# Designing a minibinder against a PEP-utilizing enzyme

We begin with a 70-residue minibinder of three helices, set against a PEP-utilizing enzyme from Rhodococcus pyridinivorans, or possibly one domain of it.

The target sequence: MNSNEVNSTMSGNWRVASPGEVRGRAVVVRSQVDLARVTPGSVLVATQTDVNYAAQMLTAAAVLTEDGGRYSHAAIFCRENAIPCMVGIEGLLDAVTDGAEIVVSTGNRTLEIREVQA

The starting design: MEKLEKLAEEGLKEFKEWLENNFDDSDIKSEKEYKKKLRKYVKENLSPRISDYASPEDLIKLMEKAWERQ

Co-folded model of the target and the binder:
Amino acid sequence: MNSNEVNSTMSGNWRVASPGEVRGRAVVVRSQVDLARVTPGSVLVATQTDVNYAAQMLTAAAVLTEDGGRYSHAAIFCRENAIPCMVGIEGLLDAVTDGAEIVVSTGNRTLEIREVQA
Amino acid sequence: MEKLEKLAEEGLKEFKEWLENNFDDSDIKSEKEYKKKLRKYVKENLSPRISDYASPEDLIKLMEKAWERQ
Repeated sequence: MNSNEVNSTMSGNWRVASPGEVRGRAVVVRSQVDLARVTPGSVLVATQTDVNYAAQMLTAAAVLTEDGGRYSHAAIFCRENAIPCMVGIEGLLDAVTDGAEIVVSTGNRTLEIREVQA
Repeated sequence: MEKLEKLAEEGLKEFKEWLENNFDDSDIKSEKEYKKKLRKYVKENLSPRISDYASPEDLIKLMEKAWERQ
């Protein structure tokens, strides 16, 4: 049974900077040291990005940010490079635990978050 | 210069609001196109307000740098 698995869904009127439907492991980036954990297929989760994240954003399956608008650097970078991306996701870092499996739907503007409790 | 940095932050906010009101995502699909519109906006709309203490190029560089951290 799935008694130690917690599933939750977030939805909202978030900005879709670049469309996509992906599934991957969340990497919560709070500082530069966390970027080392971003690998191909990761879902990069951050409050916001900057130019130093570019290599990791190119390899990520998706980029999700709590802050930002349709013209943030993250939004335009991901749009230019066709990397699935949503921005302005209020409460994102509170809802996503590092390492959680996330199903990202830009078409529905939803995140399904699958965590395993100890 | 602290005054110019504050003006760059305010200018960037003003520019992004102008983009929201005048363009769609299909009009701005790259960093290059974003920066091209930013430079034009500064020269046409902001430079008359700063001529006494900065060049438009100085303001543009600061605004671009601020944007790159978003």

Every structure and every change in binding we discuss is a computed prediction, with no measurement behind it.

The binder sits around a target loop bearing Arg70 and Tyr71, and the helix that follows. From the binder's first helix, Leu19 rests on that tyrosine and Glu20 forms a salt bridge with the arginine. The binder's next loop and second helix reach target Ile76, Arg79 and Glu80. In its third helix, Trp67 lies across target Ser72, His73 and Ile76, while the end of the chain makes backbone hydrogen bonds. This design is our first running best.

## Lys16→Gln/Ile28→Val/Lys29→Val

With Lys16→Gln/Ile28→Val/Lys29→Val, the modelled interface improves. Both lysines only graze the target. Now Gln16, in the binder's first helix, hydrogen-bonds to the backbone of target Tyr71, and Val29, in the binder's loop, leans on target Arg79. Binder Val28 keeps contact with the tyrosine and adds a backbone hydrogen bond to that arginine. Shedding positive charge near the target's arginines may help, though we cannot credit any one mutation. All three carry forward.

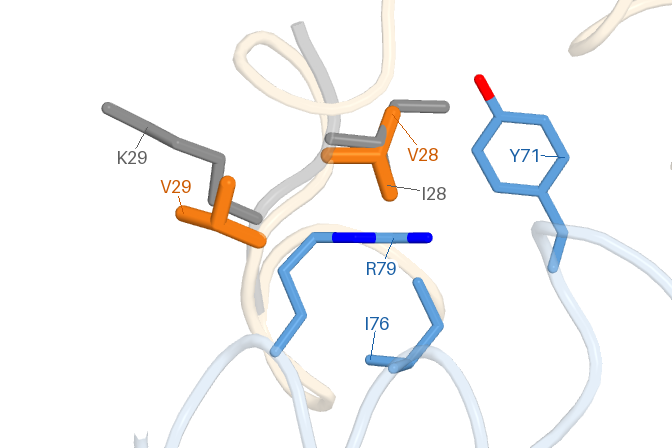
Ile28→Val/Lys29→Val beside target Tyr71, Ile76 and Arg79, with old side chains gray, new ones orange and target residues blue. In every panel, a dashed line is a polar contact in that particular model; a bond that most other predictions lack is treated as absent in the text.

## Gln16→Glu/Glu31→Asp/Arg69→Glu

Next comes Gln16→Glu/Glu31→Asp/Arg69→Glu, and the modelled interface deteriorates sharply. Binder Glu16 touches target Tyr71 but loses the hydrogen bond, perhaps because a carboxylate cannot donate one. In the binder's second helix, Asp31 loses the backbone hydrogen bond to target Glu80, while binder Glu69 keeps the one to target Gln48. The running best stands.

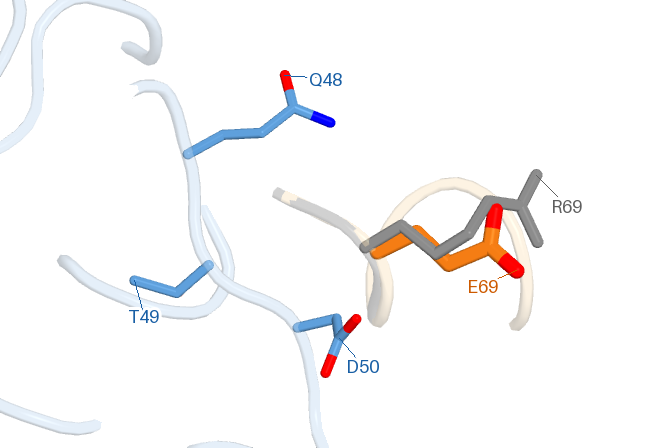
Arg69→Glu near target Gln48, Thr49 and Asp50.

## Val29→Ile

Val29→Ile leaves the modelled interface about the same. The larger side chain meets target Tyr71 instead of Arg79. Meanwhile binder Val28 leaves the tyrosine, and binder Asp25 loses its salt bridge to that arginine. The exchanges seem to cancel, and we keep valine.

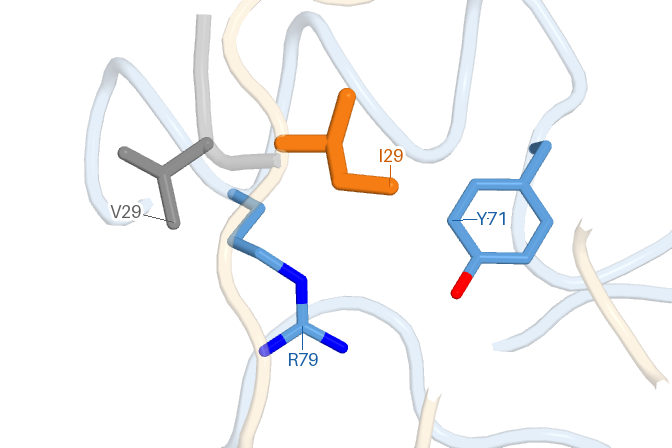
Val29→Ile with target Tyr71 and Arg79.

## Trp67→Leu

The modelled interface deteriorates with Trp67→Leu. Tryptophan covers target Ser72, His73 and Ile76 and hydrogen-bonds to the backbone of Tyr71; leucine retains only the histidine. New contacts elsewhere apparently cannot replace the broad indole ring and its hydrogen-bond donor, so tryptophan stays.

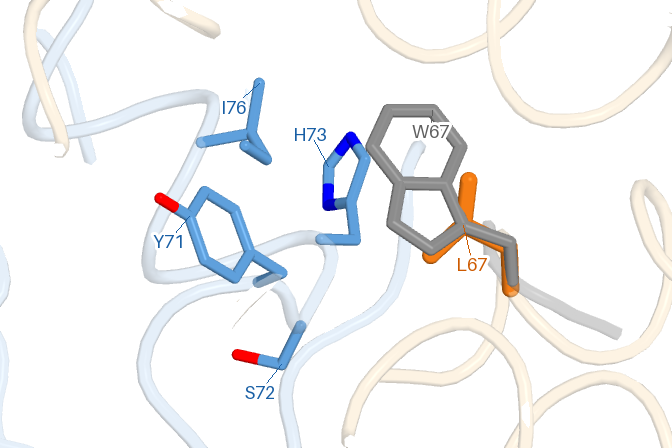
Trp67→Leu against target Tyr71, Ser72, His73 and Ile76.

## Gln16→Tyr/Glu31→Ser/Glu68→Gln

Gln16→Tyr/Glu31→Ser/Glu68→Gln brings a large deterioration in the modelled interface. Binder Tyr16 touches target Tyr71 without glutamine's hydrogen bond, and binder Tyr34 loses contact with the same residue. Binder Ser31 and Gln68 preserve their backbone hydrogen bonds, though the latter no longer nestles against target Val51. We cannot divide the blame from this variant, and none of it carries forward.

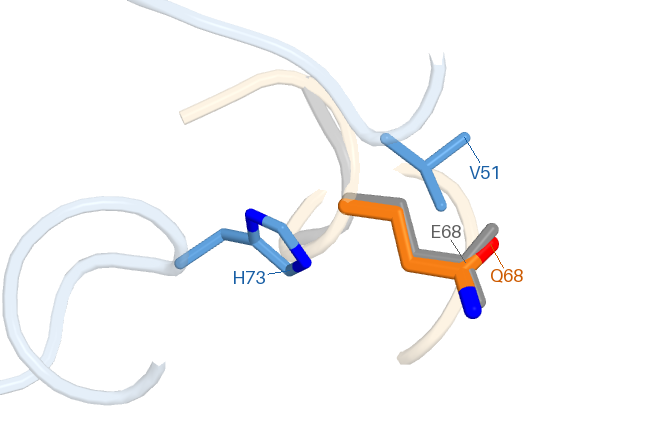
Glu68→Gln beside target Val51 and His73.

## Ser30→Thr

Now take Ser30→Thr, in the binder's loop: the modelled interface improves. Both residues rest against target Glu80, so the contacts do not explain the gain. Threonine's branched side chain might steady the loop. It joins the running best.

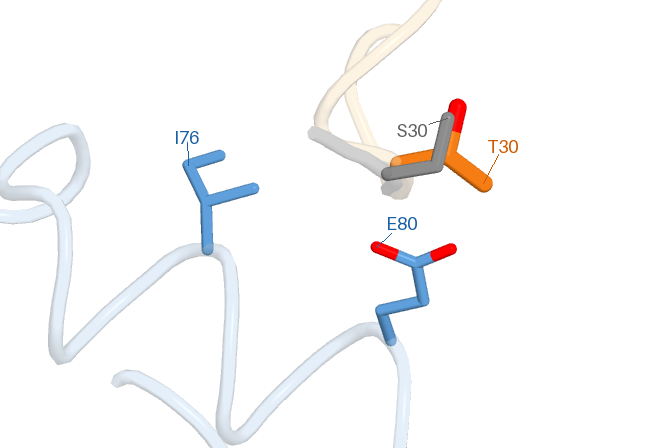
Ser30→Thr near target Ile76 and Glu80.

## Asp25→Leu/Tyr34→Phe

Asp25→Leu/Tyr34→Phe improves the modelled interface. Binder position 25 gives up salt bridges to target Arg70 and Arg79, and leucine instead lies against both arginines and target Tyr71. Remember that arginine has a hydrocarbon stem as well as a charge, which may be why a nonpolar partner suits it. Binder Phe34 keeps the old ring's contacts with target Tyr71 and Ile76. Either mutation could be responsible, and we keep both.

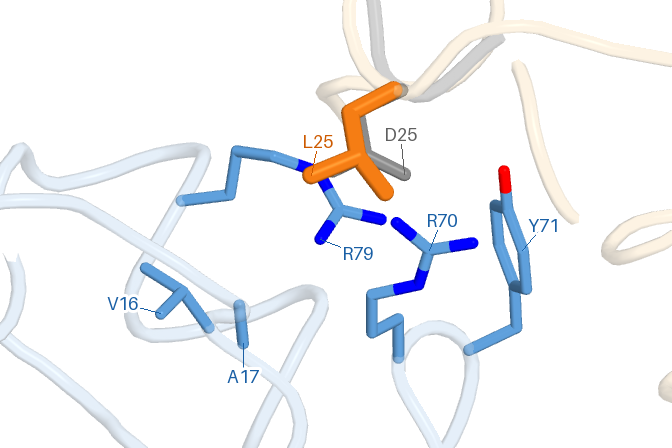
Asp25→Leu among target Val16, Ala17, Arg70, Tyr71 and Arg79.

## Phe34→Met

With Phe34→Met, the modelled interface deteriorates. From the second helix, phenylalanine spans target Tyr71 and Ile76, whereas methionine reaches only the isoleucine. A rigid aromatic ring probably fills this space better than a flexible chain. Phenylalanine remains.

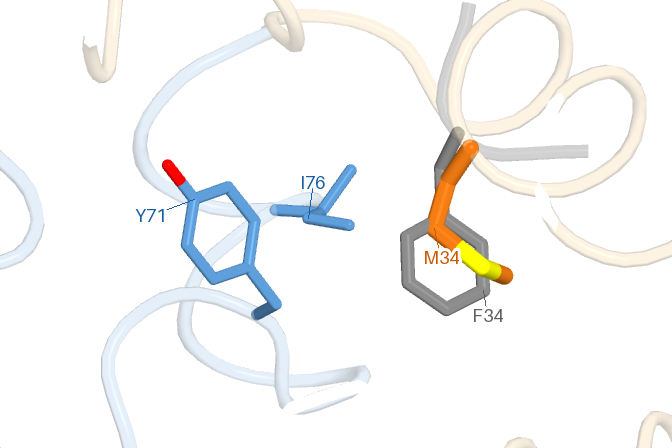
Phe34→Met with target Tyr71 and Ile76.

## Leu25→Tyr/Arg69→Ala

The variant Leu25→Tyr/Arg69→Ala makes the modelled interface deteriorate badly, and the binder shifts position. Binder Tyr25 merely brushes target His73, abandoning leucine's place against Arg70, Tyr71 and Arg79. Binder Ala69 loses the backbone hydrogen bond to target Gln48. Tyrosine may be too bulky here, but the shift could stem from either mutation. We keep neither.

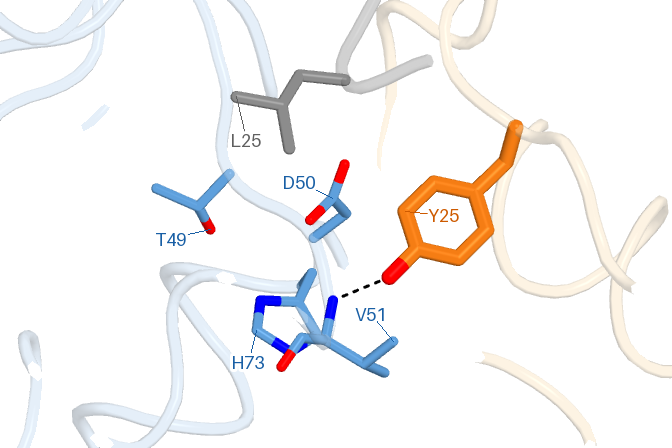
Leu25→Tyr with target Thr49, Asp50, Val51 and His73, the old binder laid onto the new pose.

## Gln16→Asn/Leu19→Met/Glu20→Ile

In the first helix, Gln16→Asn/Leu19→Met/Glu20→Ile causes a steep deterioration of the modelled interface. The binder's shorter Asn16 loses the hydrogen bond to target Tyr71, although binder Met19 still touches that tyrosine. Binder Ile20 stays against target Arg70 and Tyr71 but cannot make glutamate's salt bridges to target Arg15 and Arg70. The lost polar contacts are a plausible cause, and the running best is unchanged.

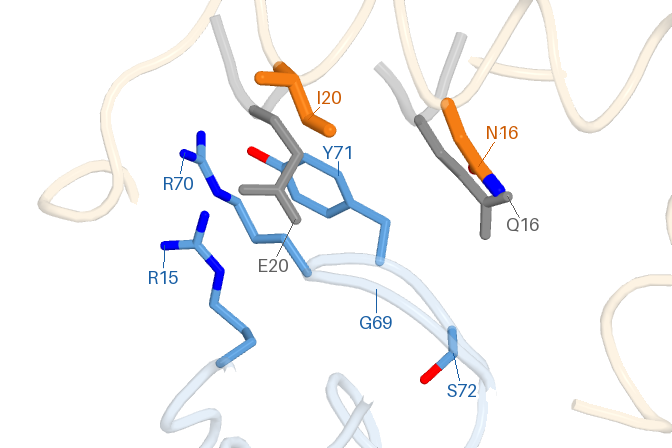
Glu20→Ile and Gln16→Asn near target Arg15, Arg70 and Tyr71.

## Phe23→Val/Leu25→Pro

The modelled interface holds roughly steady under Phe23→Val/Leu25→Pro. Binder Val23 gains a backbone hydrogen bond to target Tyr71. Binder Pro25 leaves that tyrosine but stays against target Arg70 and Arg79, with a backbone hydrogen bond to the latter. Losses elsewhere, including binder Phe34's contact with the tyrosine, may offset the gains. The pair is not adopted.

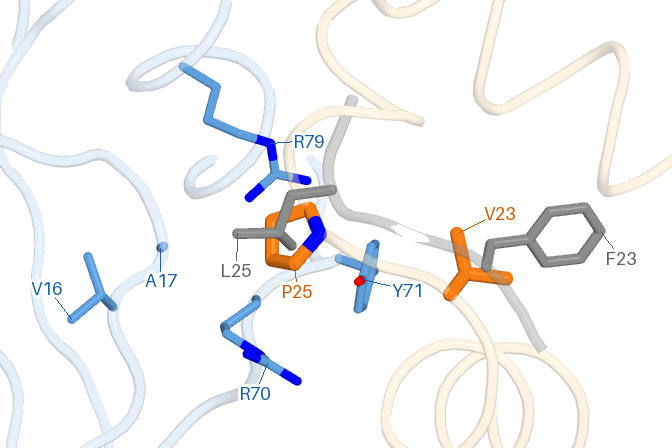
Leu25→Pro and Phe23→Val beside target Arg70, Tyr71 and Arg79.

## Glu2→Thr/Asp24→Gly/Glu68→Gln

When we come to Glu2→Thr/Asp24→Gly/Glu68→Gln, the modelled interface improves. Binder position 2 has no lasting target contact either way, and binder Gln68 holds target Val51 as glutamate does. The visible change is in the binder's loop: where Asp24 only skims target Tyr71, Gly24 and its neighbor Phe23 now make backbone hydrogen bonds to it, and binder Leu25 trades that tyrosine for target Ala17. Glycine's flexibility may let the loop settle, though its effect is not isolated. All three enter the running best.

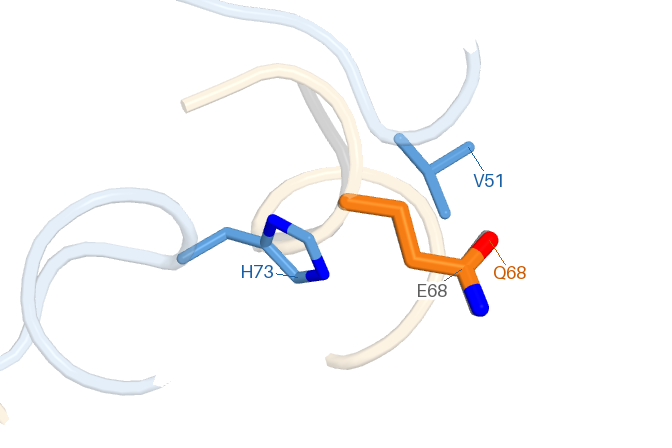
Glu68→Gln with target Val51 and His73.

## Glu20→Met/Val29→Leu

Under Glu20→Met/Val29→Leu, the modelled interface deteriorates greatly. Binder Met20 keeps touching target Arg70 and Tyr71 but forfeits the salt bridges to Arg15 and Arg70, as isoleucine does, again suggesting that the charge matters. Binder Leu29 also moves from target Arg79 to Tyr71 and loses its backbone pairing with target Glu80. We set both aside.

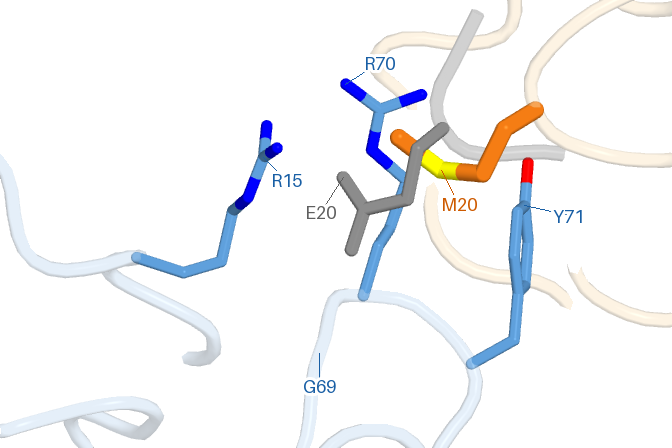
Glu20→Met among target Arg15, Gly69, Arg70 and Tyr71.

## Glu9→Ala/Trp18→Phe/Ser26→Ala

Glu9→Ala/Trp18→Phe/Ser26→Ala makes little difference to the modelled interface. The first two sit in the binder's first helix and the third in its loop. None has a stable target contact before or after, which fits the result. The running best stays.

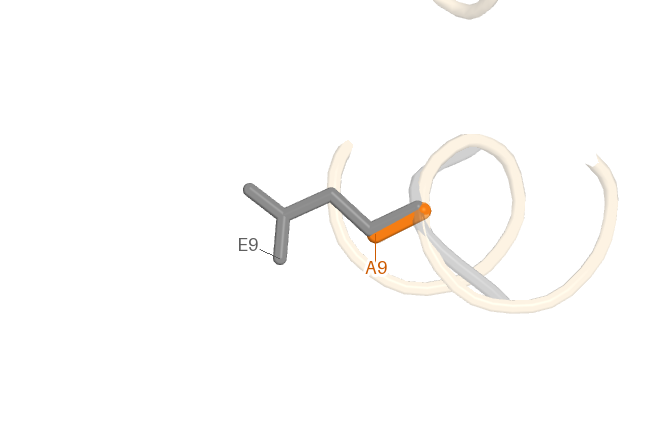
Glu9→Ala, with no target residue near enough to draw.

## Phe23→Leu/Thr30→Asn/Arg69→Phe

For Phe23→Leu/Thr30→Asn/Arg69→Phe, the modelled interface deteriorates. Binder Leu23 keeps the backbone hydrogen bond to target Tyr71, and binder Asn30 still meets target Glu80. Binder Phe69 exchanges a backbone hydrogen bond to target Gln48 for contact with Val51. Despite some gains elsewhere, binder Val29, Glu31 and Phe34 each lose a contact, so the cost may be spread out. Nothing carries forward.

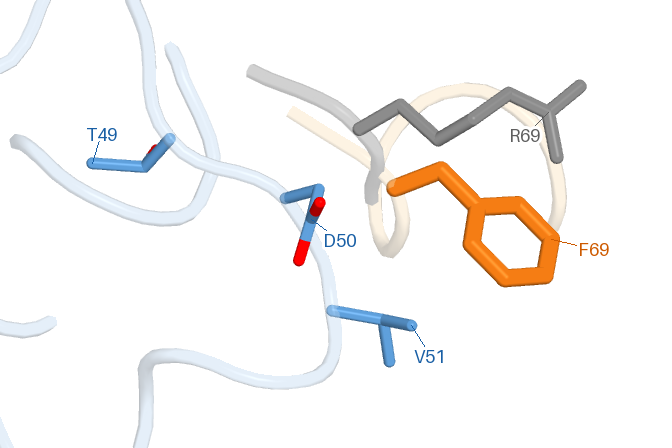
Arg69→Phe near target Thr49, Asp50 and Val51.

## Glu31→Phe/Gln68→Tyr/Arg69→Pro

With Glu31→Phe/Gln68→Tyr/Arg69→Pro, we see the modelled interface deteriorate severely. Binder Phe31 gains nonpolar contact along the target helix, including Ile76 and Phe77. But binder Tyr68 and Pro69 lose the backbone hydrogen bonds to target Val51 and Gln48. Proline may distort the end of the third helix, at a cost the added contact does not repay. This variant is dropped.

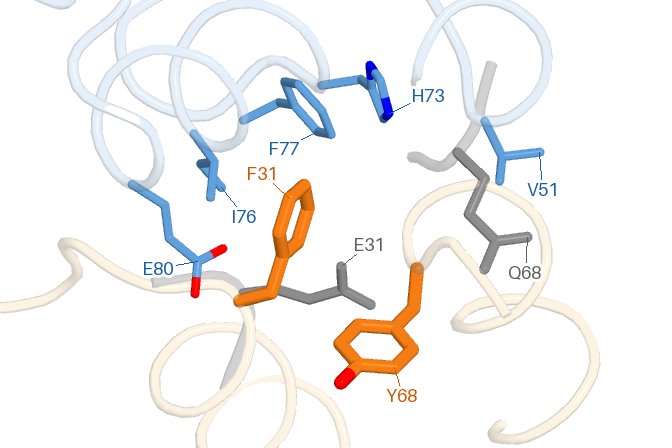
Glu31→Phe and Gln68→Tyr with target Val51, His73, Ile76, Phe77 and Glu80.

## Leu19→Gln/Glu31→Asp

Leu19→Gln/Glu31→Asp produces a large deterioration in the modelled interface. Binder Gln19 still touches target Tyr71, and binder Asp31 keeps the backbone hydrogen bond to target Glu80, so their own contacts explain little. Binder Glu20, Leu25 and Val29 each lose an interaction, hinting at a less well seated helix and loop. We retain the running best.

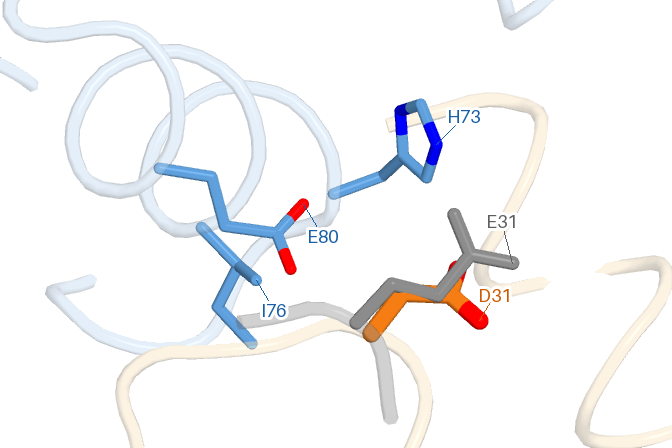
Glu31→Asp beside target His73, Ile76 and Glu80.

## Thr30→Lys/Trp67→His/Gln68→Ile

After Thr30→Lys/Trp67→His/Gln68→Ile, the modelled interface deteriorates sharply and the binder sits differently. Binder Lys30 leaves target Glu80, binder His67 holds none of tryptophan's contacts, and binder Ile68 loses the backbone pairing with target Val51. Since replacing tryptophan with leucine is costly by itself, its loss probably contributes here too. All three are discarded.

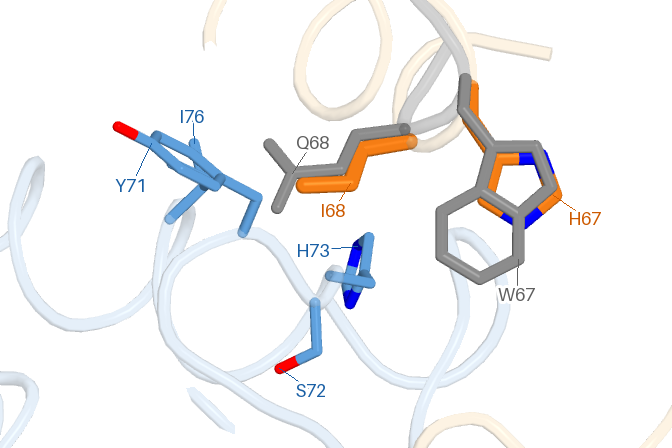
Trp67→His and Gln68→Ile with target Tyr71, Ser72, His73 and Ile76, the old binder laid onto the new pose.

## Val29→Ile/Gln70→Phe

Given Val29→Ile/Gln70→Phe, the modelled interface deteriorates greatly. The binder's terminal Phe70 touches target Gly68 and Ser72 but loses glutamine's backbone hydrogen bonds to target Thr49. Binder Ile29 stays on target Arg79 without the backbone pairing to Glu80, and binder Glu20 loses its salt bridge to target Arg70. Val29→Ile alone is neutral in an earlier background, so suspicion falls tentatively on the phenylalanine. Neither is kept.

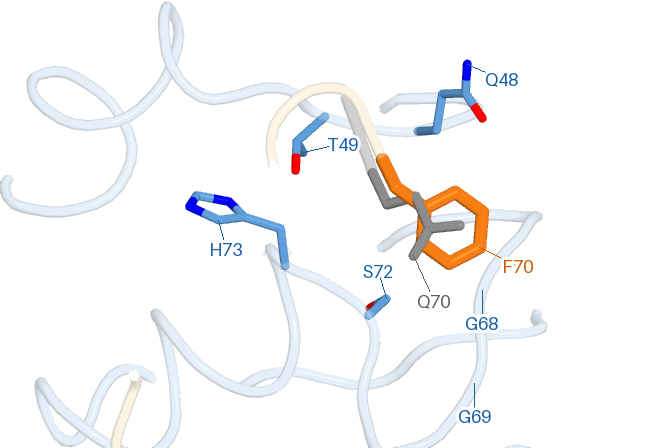
Gln70→Phe near target Thr49, Gly68 and Ser72.

## The overall best design

The overall best carries Glu2→Thr/Lys16→Gln/Asp24→Gly/Asp25→Leu/Ile28→Val/Lys29→Val/Ser30→Thr/Tyr34→Phe/Glu68→Gln. Its modelled interface improves greatly on the start and is predicted with confidence.

Its sequence: MTKLEKLAEEGLKEFQEWLENNFGLSDVVTEKEFKKKLRKYVKENLSPRISDYASPEDLIKLMEKAWQRQ

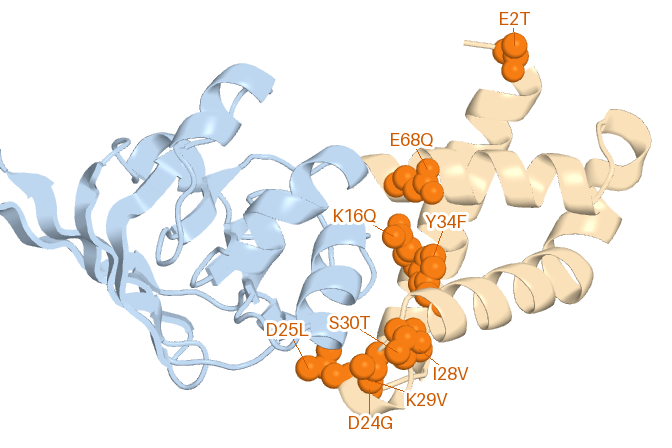
The whole final complex, with the target pale blue, the binder pale orange and side chains that differ from the start as orange spheres.

## What this target wants from a binder

The predictions favor surrounding target Tyr71 and bonding to its backbone. On the binder, that means glutamine at 16 as a hydrogen-bond partner, leucine at 19, an aromatic ring at 34 that also reaches target Ile76, and tryptophan at 67. The last two have the clearest support, from single mutations.

For the target's arginines, the predictions favor both charge and nonpolar contact: binder Glu20 for salt bridges, and a compact nonpolar residue such as leucine at 25. The favored binder loop also has glycine at 24, valines at 28 and 29 and threonine at 30. Backbone hydrogen bonds recur there, at binder Glu31, and from binder positions 68 to 70 to target Gln48, Thr49 and Val51.

What we should avoid, by these predictions, is a smaller side chain at binder position 67, a flexible one at 34, an uncharged one at 20, replacement of Glu31, or aromatic bulk at 25 and 68 to 70. Apart from 34 and 67, these warnings come from combined mutations, so we hold them more loosely.